Point mutations in a minibinder against a Tumebacillus single-stranded DNA-binding protein

The target is a single-stranded DNA-binding protein from Tumebacillus, possibly one domain of it: MNQTKVQVEGVLLSDPFPYNSFEEGQEIYLAKFCPNEPLKVLEGSHVQELFLHLGLKLPTGLTEGQRVSVVGALTERRMVTRSGKVSRSGVFQIIVEDLQPAKTE

The starting design is an 80-residue minibinder: GPLTPEERREEILVELMNRSDEEIEEIIRAMGPRAERFYLRMKRKTGMNASAVIFFGRHMNEESEEFLDSLADYVAENFQ

Predicted complex (target, then binder):
Amino acid sequence: MNQTKVQVEGVLLSDPFPYNSFEEGQEIYLAKFCPNEPLKVLEGSHVQELFLHLGLKLPTGLTEGQRVSVVGALTERRMVTRSGKVSRSGVFQIIVEDLQPAKTE
Amino acid sequence: GPLTPEERREEILVELMNRSDEEIEEIIRAMGPRAERFYLRMKRKTGMNASAVIFFGRHMNEESEEFLDSLADYVAENFQ
């Protein structure tokens, strides 16, 4: 049960970029994200930055440095290793359900 | 069971992707000027942040894979 609904504000640290996902069997889009406050990901564990899973289509209008408000599911994504096995550790991400520009002015 | 060296490297790289870019860059700088120069070249040419460089470098070419193996080995020796 690593899925928690979150609403967080922060800044994009990258443009959206493609990743060929083994689990989805197709290309997904990711971006690095820095929430305003370190985000709790597990008991006693916080991250300062994590990935946003932006879905299967290239989002328009998103760029590095943009402040955004994100609603989505916080989860841990295990990675397929070079040997084809699933990693024991995971990468934390927010599976984005809604993303809106945040006020910067 | 115990991890093979290759599996341990992969676990270290996955864990690094959860770190801030600044933390990852500090580690690369500590590895020395050759590693830092390679990383900065990658970053300049791709526009990627540090965690994305780790993410894509695993699949780009032999030189990038060698860099990441060295990074993982360095972390295993110094930041366990």

Every structure here is computed, and every binding outcome is judged from the predicted interface rather than measured.

Swapping in N18Y is predicted to leave the starting design a much weaker binder. N18, on the binder's first helix, hydrogen bonds to the backbone of target G90 and F92 and rests against F92. The mutant cannot be placed reliably, perhaps because tyrosine cannot reproduce the bonds of a compact amide.

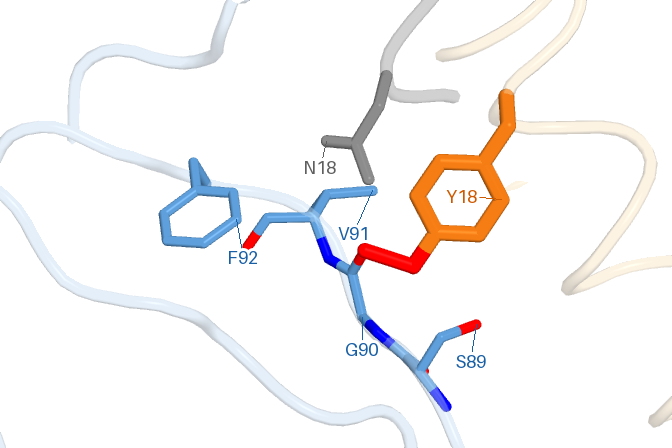
N18Y beside target S89, G90, V91 and F92, with the old side chain gray, the new one orange and the target blue. Throughout, dashed lines are the polar contacts of just the one model drawn; the text goes by what most predictions agree on, which may be fewer bonds.

In the predictions, E11F/E15D, placed in the starting design, is highly unfavorable to binding. On the first helix, E11 hydrogen bonds to the backbone of target R88 and S89, and both glutamates bond to the S89 side chain. No dependable complex emerges. Phenylalanine cannot make these bonds and aspartate has less reach, but their effects are not separated.

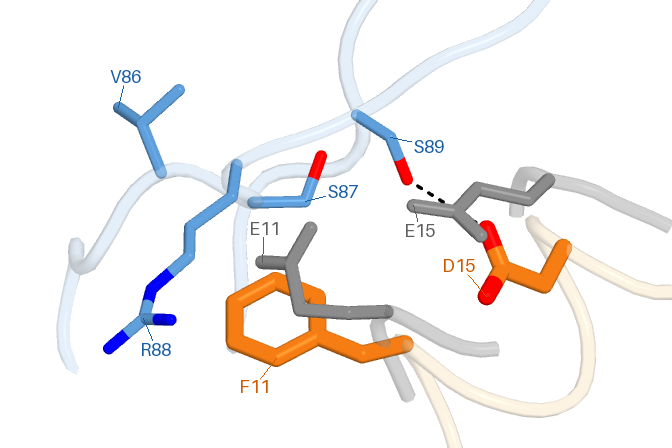
E11F/E15D near target V86, S87, R88 and S89.

With the starting design as the baseline, N18D sharply lowers predicted affinity. The binding mode becomes uncertain, although aspartate is nearly the shape of asparagine. It adds a charge and lacks the amide's hydrogen bond donor, which suggests that the target backbone at G90 and F92 needs matching chemistry as well as size.

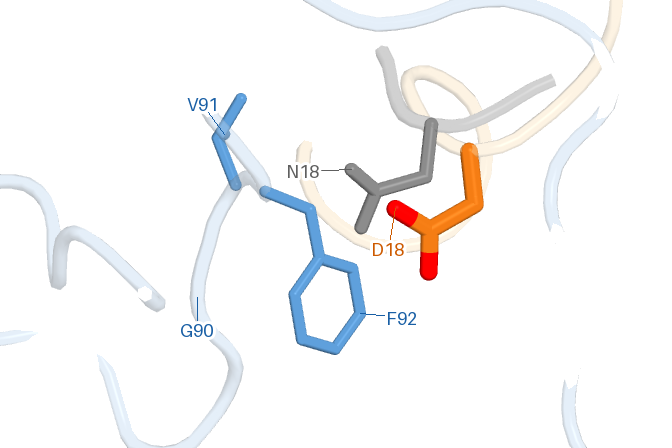
N18D near target G90, V91 and F92, with the designs superimposed.

Swapping in E10D/N49T should leave predicted binding about the same. D10, on the first helix, keeps the salt bridge to target R82 and adds a bond to its backbone. In a binder loop, T49 gives up contact with target K32 and only grazes L13 and S14, while binder E65 loses its bridge to R82. Gains and losses may cancel, and the starting design is kept.

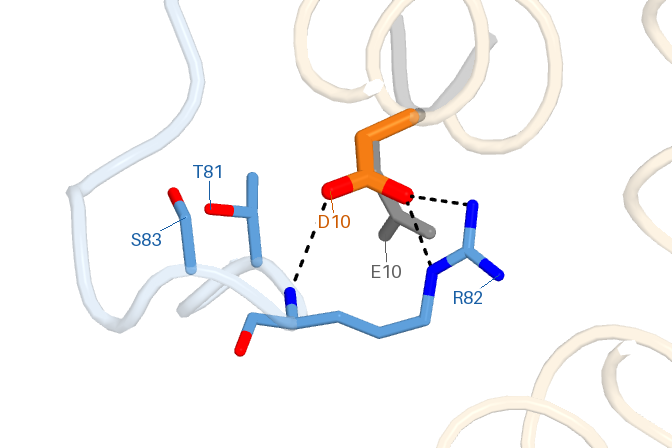
E10D beside target T81, R82 and S83.

R58Y appears inconsequential for predicted binding. R58, on the binder's fourth helix, hydrogen bonds to the backbone of target V80, whereas tyrosine lies against T81 and R82. Binder E65 again loses its salt bridge. The ring's contacts may compensate, but the mutation is not retained.

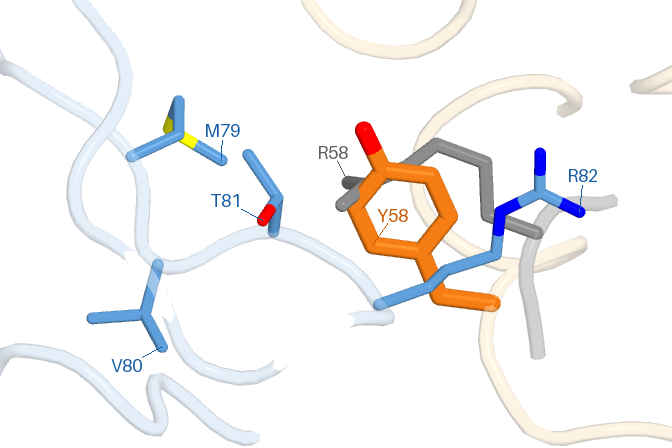
R58Y beside target M79, V80, T81 and R82.

Against the same baseline, E7R/F55K greatly lowers predicted affinity. Binder E7, on the first helix, forms a salt bridge with target K85, and binder F55, on the fourth, sits against target Y19, L30 and M79. The mutant has no trustworthy placement. Either a positive charge facing lysine or a charge in a hydrophobic patch could be responsible.

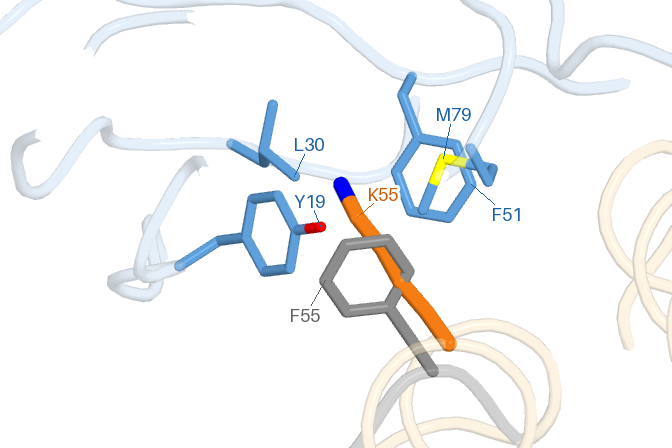
F55K near target Y19, L30, F51 and M79, with the designs superimposed.

Swapping in E15F is predicted to make a stronger binder. The hydrogen bond to target S89 disappears, and F15 finds no lasting partner. Elsewhere on the first helix, E6 gains bonds to the backbone of target R82 and S83, V14 reaches target V91, and E10 lets go of R82. The benefit may therefore be indirect, as no contact of the ring explains it. This mutant becomes the best design so far.

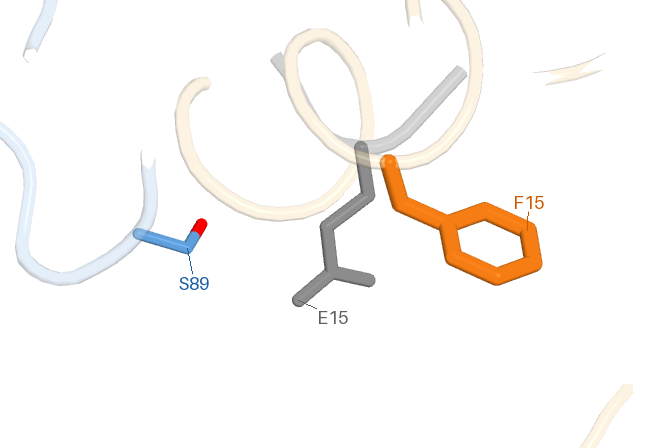
E15F near target S89.

N18Y/F56L, placed in the best design so far, is predicted to be highly unfavorable to binding. It removes the amide that bonds to target G90 and F92, along with a fourth-helix ring that contacts target F17 and P18. The complex is poorly defined, and the earlier result for N18Y alone could account for this.

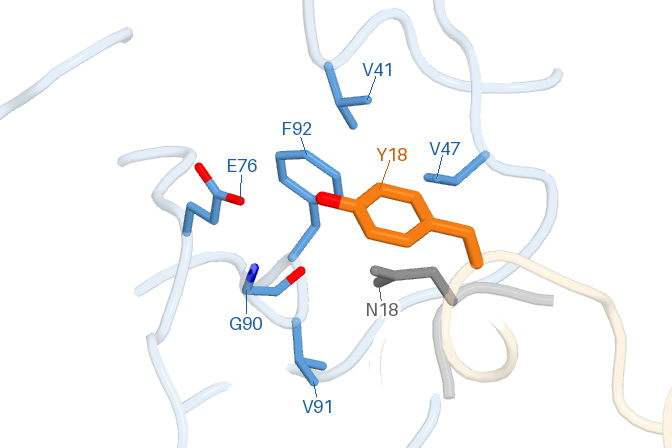
N18Y near target V41, V47, E76, G90, V91 and F92, with the designs superimposed.

Relative to the best design so far, N18M sharply lowers predicted affinity. Methionine is flexible and uncharged, yet no convincing complex forms. With aromatic, acidic and now aliphatic replacements all faring badly, the likely requirement is asparagine's hydrogen bonding to the backbone of target G90 and F92.

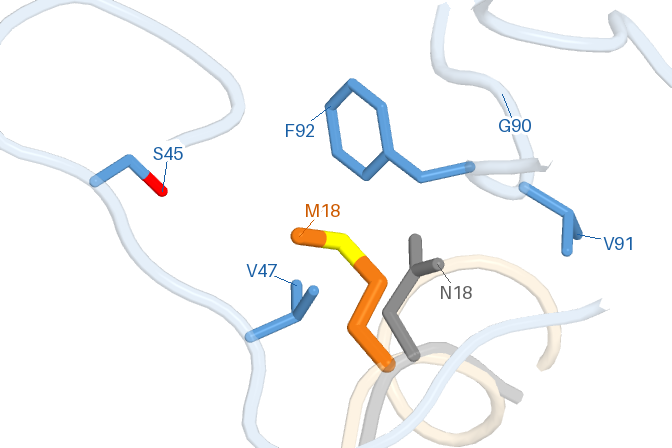
N18M near target S45, V47, G90, V91 and F92, with the designs superimposed.

Swapping in E7Q/E65D is expected to leave a much weaker binder. Glutamine removes the charge that pairs with target K85, while aspartate shortens the fifth-helix side chain that pairs with target R82. Both changes are conservative, but the mutant cannot be positioned with confidence, and neither can be singled out.

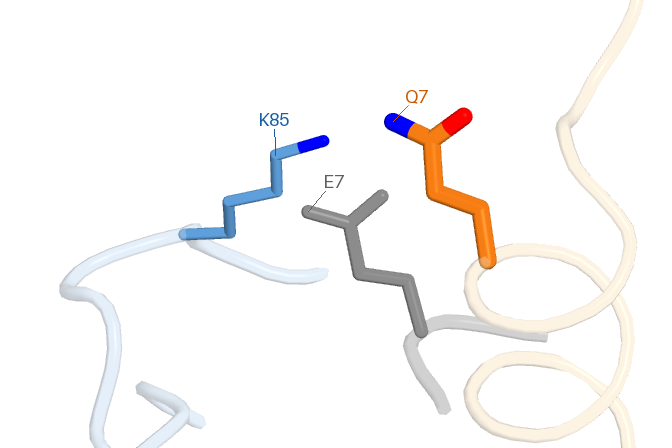
E7Q beside target K85.

S20T/F55L, placed in the best design so far, is predicted to be strongly favorable to binding. In the loop after the first helix, T20 keeps serine's contact with target E49 and adds Q48. L55 touches only target Y19, giving up L30, F51 and M79, while binder F56 now reaches Y19 too. Threonine's extra methyl or a better fit around the smaller leucine may help, but the credit belongs to the pair. Both join E15F in the best design so far.

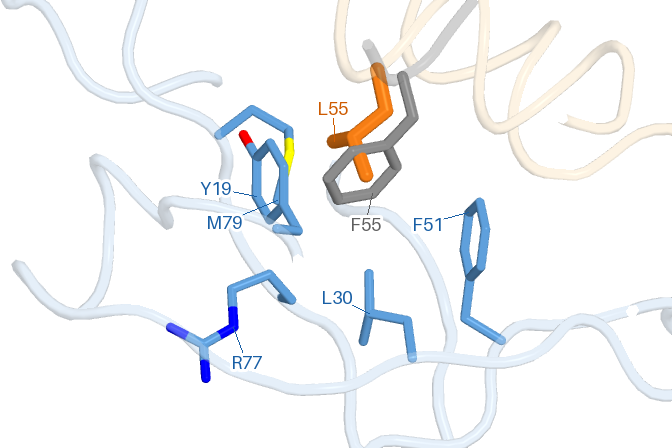
F55L near target Y19, L30, F51, R77 and M79.

From this new baseline, E10L/M17R greatly lowers predicted affinity. On the first helix, E10 touches target T81, and M17 lies against target M79 and V91. No reliable arrangement is found. Arginine is plausibly a poor match for those nonpolar partners, though losing the acid near target R82 could also matter.

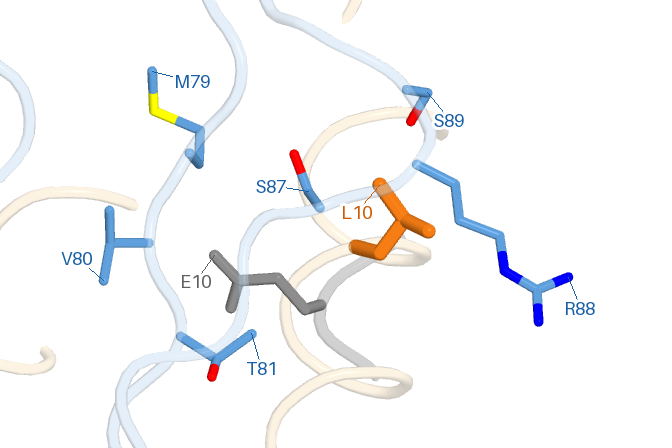
E10L near target M79, V80, T81, S87, R88 and S89, with the designs superimposed.

Swapping in E10D/D21F is predicted to leave a weaker binder. D10 gains a salt bridge and a backbone bond with target R82. On the second helix, F21 trades the salt bridge to target K32 for nonpolar contact with L13 and K32, and removes a like charge near target E49. Binder E6 also loses its bonds to target S83. The losses seem to dominate, though neither mutation is isolated.

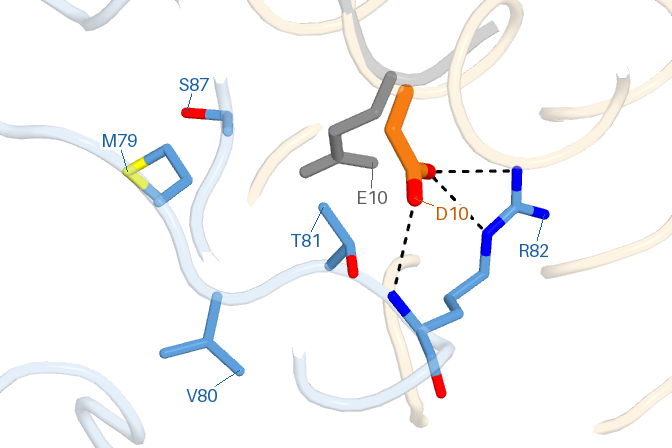
E10D beside target M79, V80, T81, R82 and S87.

In the model, A52I is highly unfavorable to binding. A52, on the fourth helix, sits against target F17. Isoleucine touches S14 as well, but the binder shifts: its first helix meets target F22, and its L3 and E6 lose target R88 and S83. The site probably has too little room for a larger side chain.

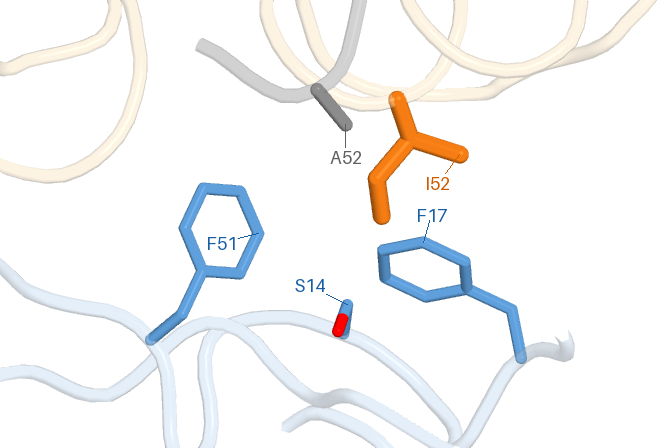
A52I beside target S14, F17 and F51.

Compared with the best design so far, E65N keeps predicted affinity near baseline. Asparagine replaces the salt bridge to target R82 with hydrogen bonds. Binder E10 picks up a bridge to R82, while E6 loses target S83. Nearby acids may be able to cover for one another here. The mutation is not carried forward.

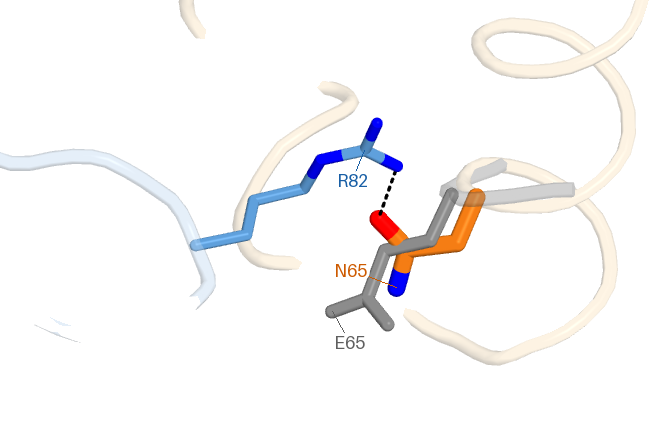
E65N beside target R82.

Swapping in A52L is expected to leave a much weaker binder. Like isoleucine, leucine contacts target S14 and F17, and the binder is displaced, losing its hold on target R88 and S83. Since the two branch differently, size seems the likelier problem.

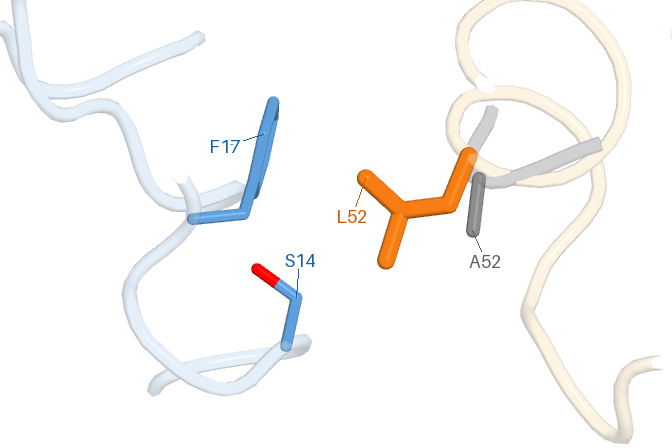
A52L near target S14 and F17, with the designs superimposed.

F56L, placed alone in the best design so far, is predicted to be highly unfavorable to binding. F56 lies against the rings of target F17 and Y19, whereas leucine keeps no consistent contact. The binder again slips away from target R88 and S83, suggesting that this aromatic cluster helps fix its orientation.

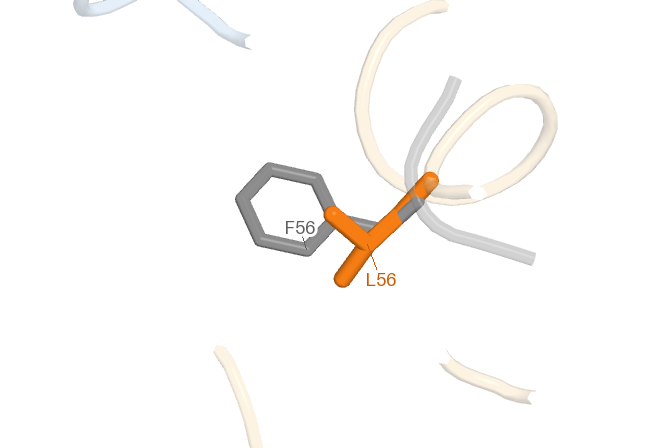
F56L, with the designs superimposed and no target residue close enough to draw.

With the best design so far as the baseline, E10D/E65N lowers predicted affinity. D10 forms a salt bridge with target R82 and N65 hydrogen bonds to it, but binder H59 loses contact with R82 and binder E6 with target S83. Because E65N alone is neutral, E10D appears costly in this background, perhaps because two shortened side chains hold R82 less well.

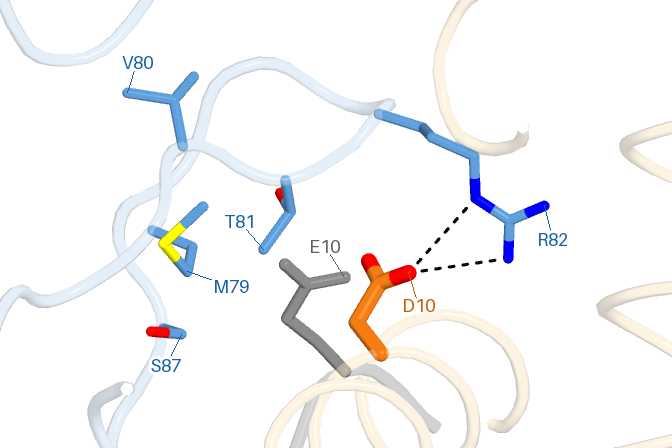
E10D near target M79, V80, T81, R82 and S87.

Swapping in H59F is predicted to leave a much weaker binder. H59, on the fourth helix, contacts target F22 and R82 and hydrogen bonds to the V80 backbone. Phenylalanine only brushes target N20, and the binder moves, releasing R88 and S83. A ring that cannot hydrogen bond is apparently insufficient.

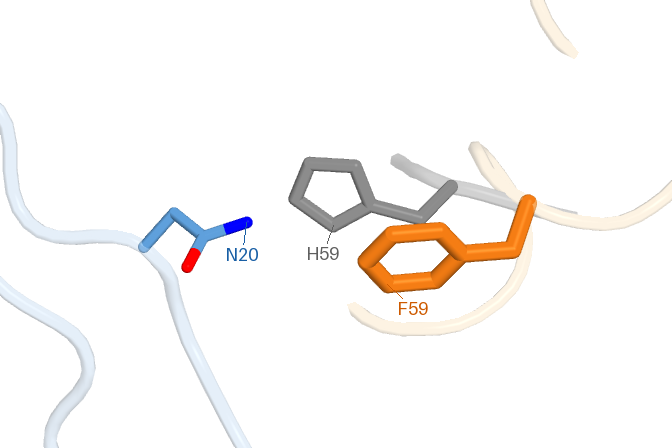
H59F near target N20, with the designs superimposed.

The best design overall carries E15F/S20T/F55L, has a confidently modelled interface and is predicted to bind far better than the starting design: GPLTPEERREEILVFLMNRTDEEIEEIIRAMGPRAERFYLRMKRKTGMNASAVILFGRHMNEESEEFLDSLADYVAENFQ

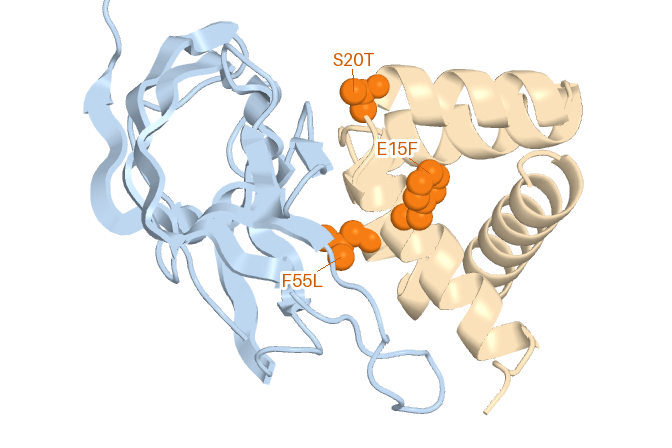
The final complex, with the target pale blue, the binder pale orange and the side chains that differ from the start as orange spheres.

The predictions favor a binder that holds two parts of this target. On the first helix, asparagine at position 18 bonds to the backbone of target G90 and F92, and tyrosine, aspartate and methionine are all poor substitutes. On the fourth helix, the predictions favor a small alanine at 52 against target F17, an aromatic ring at 56 against F17 and Y19, and histidine at 59 bonding to the V80 backbone. Bulk at 52, leucine at 56 and phenylalanine at 59 each displace the binder and are best avoided.

The evidence is less direct for binder E7 facing target K85, E11 facing R88 and S89, D21 facing K32, and M17 against M79 and V91, since these change only in double mutants. Keeping the acids and the nonpolar methionine is the cautious choice, as is keeping glutamate at 10 and avoiding lysine at 55. Binder positions 58 and 65 tolerate tyrosine and asparagine respectively. The predicted gains come from phenylalanine at 15 and from threonine at 20 together with leucine at 55, all of which leave the main anchors in place.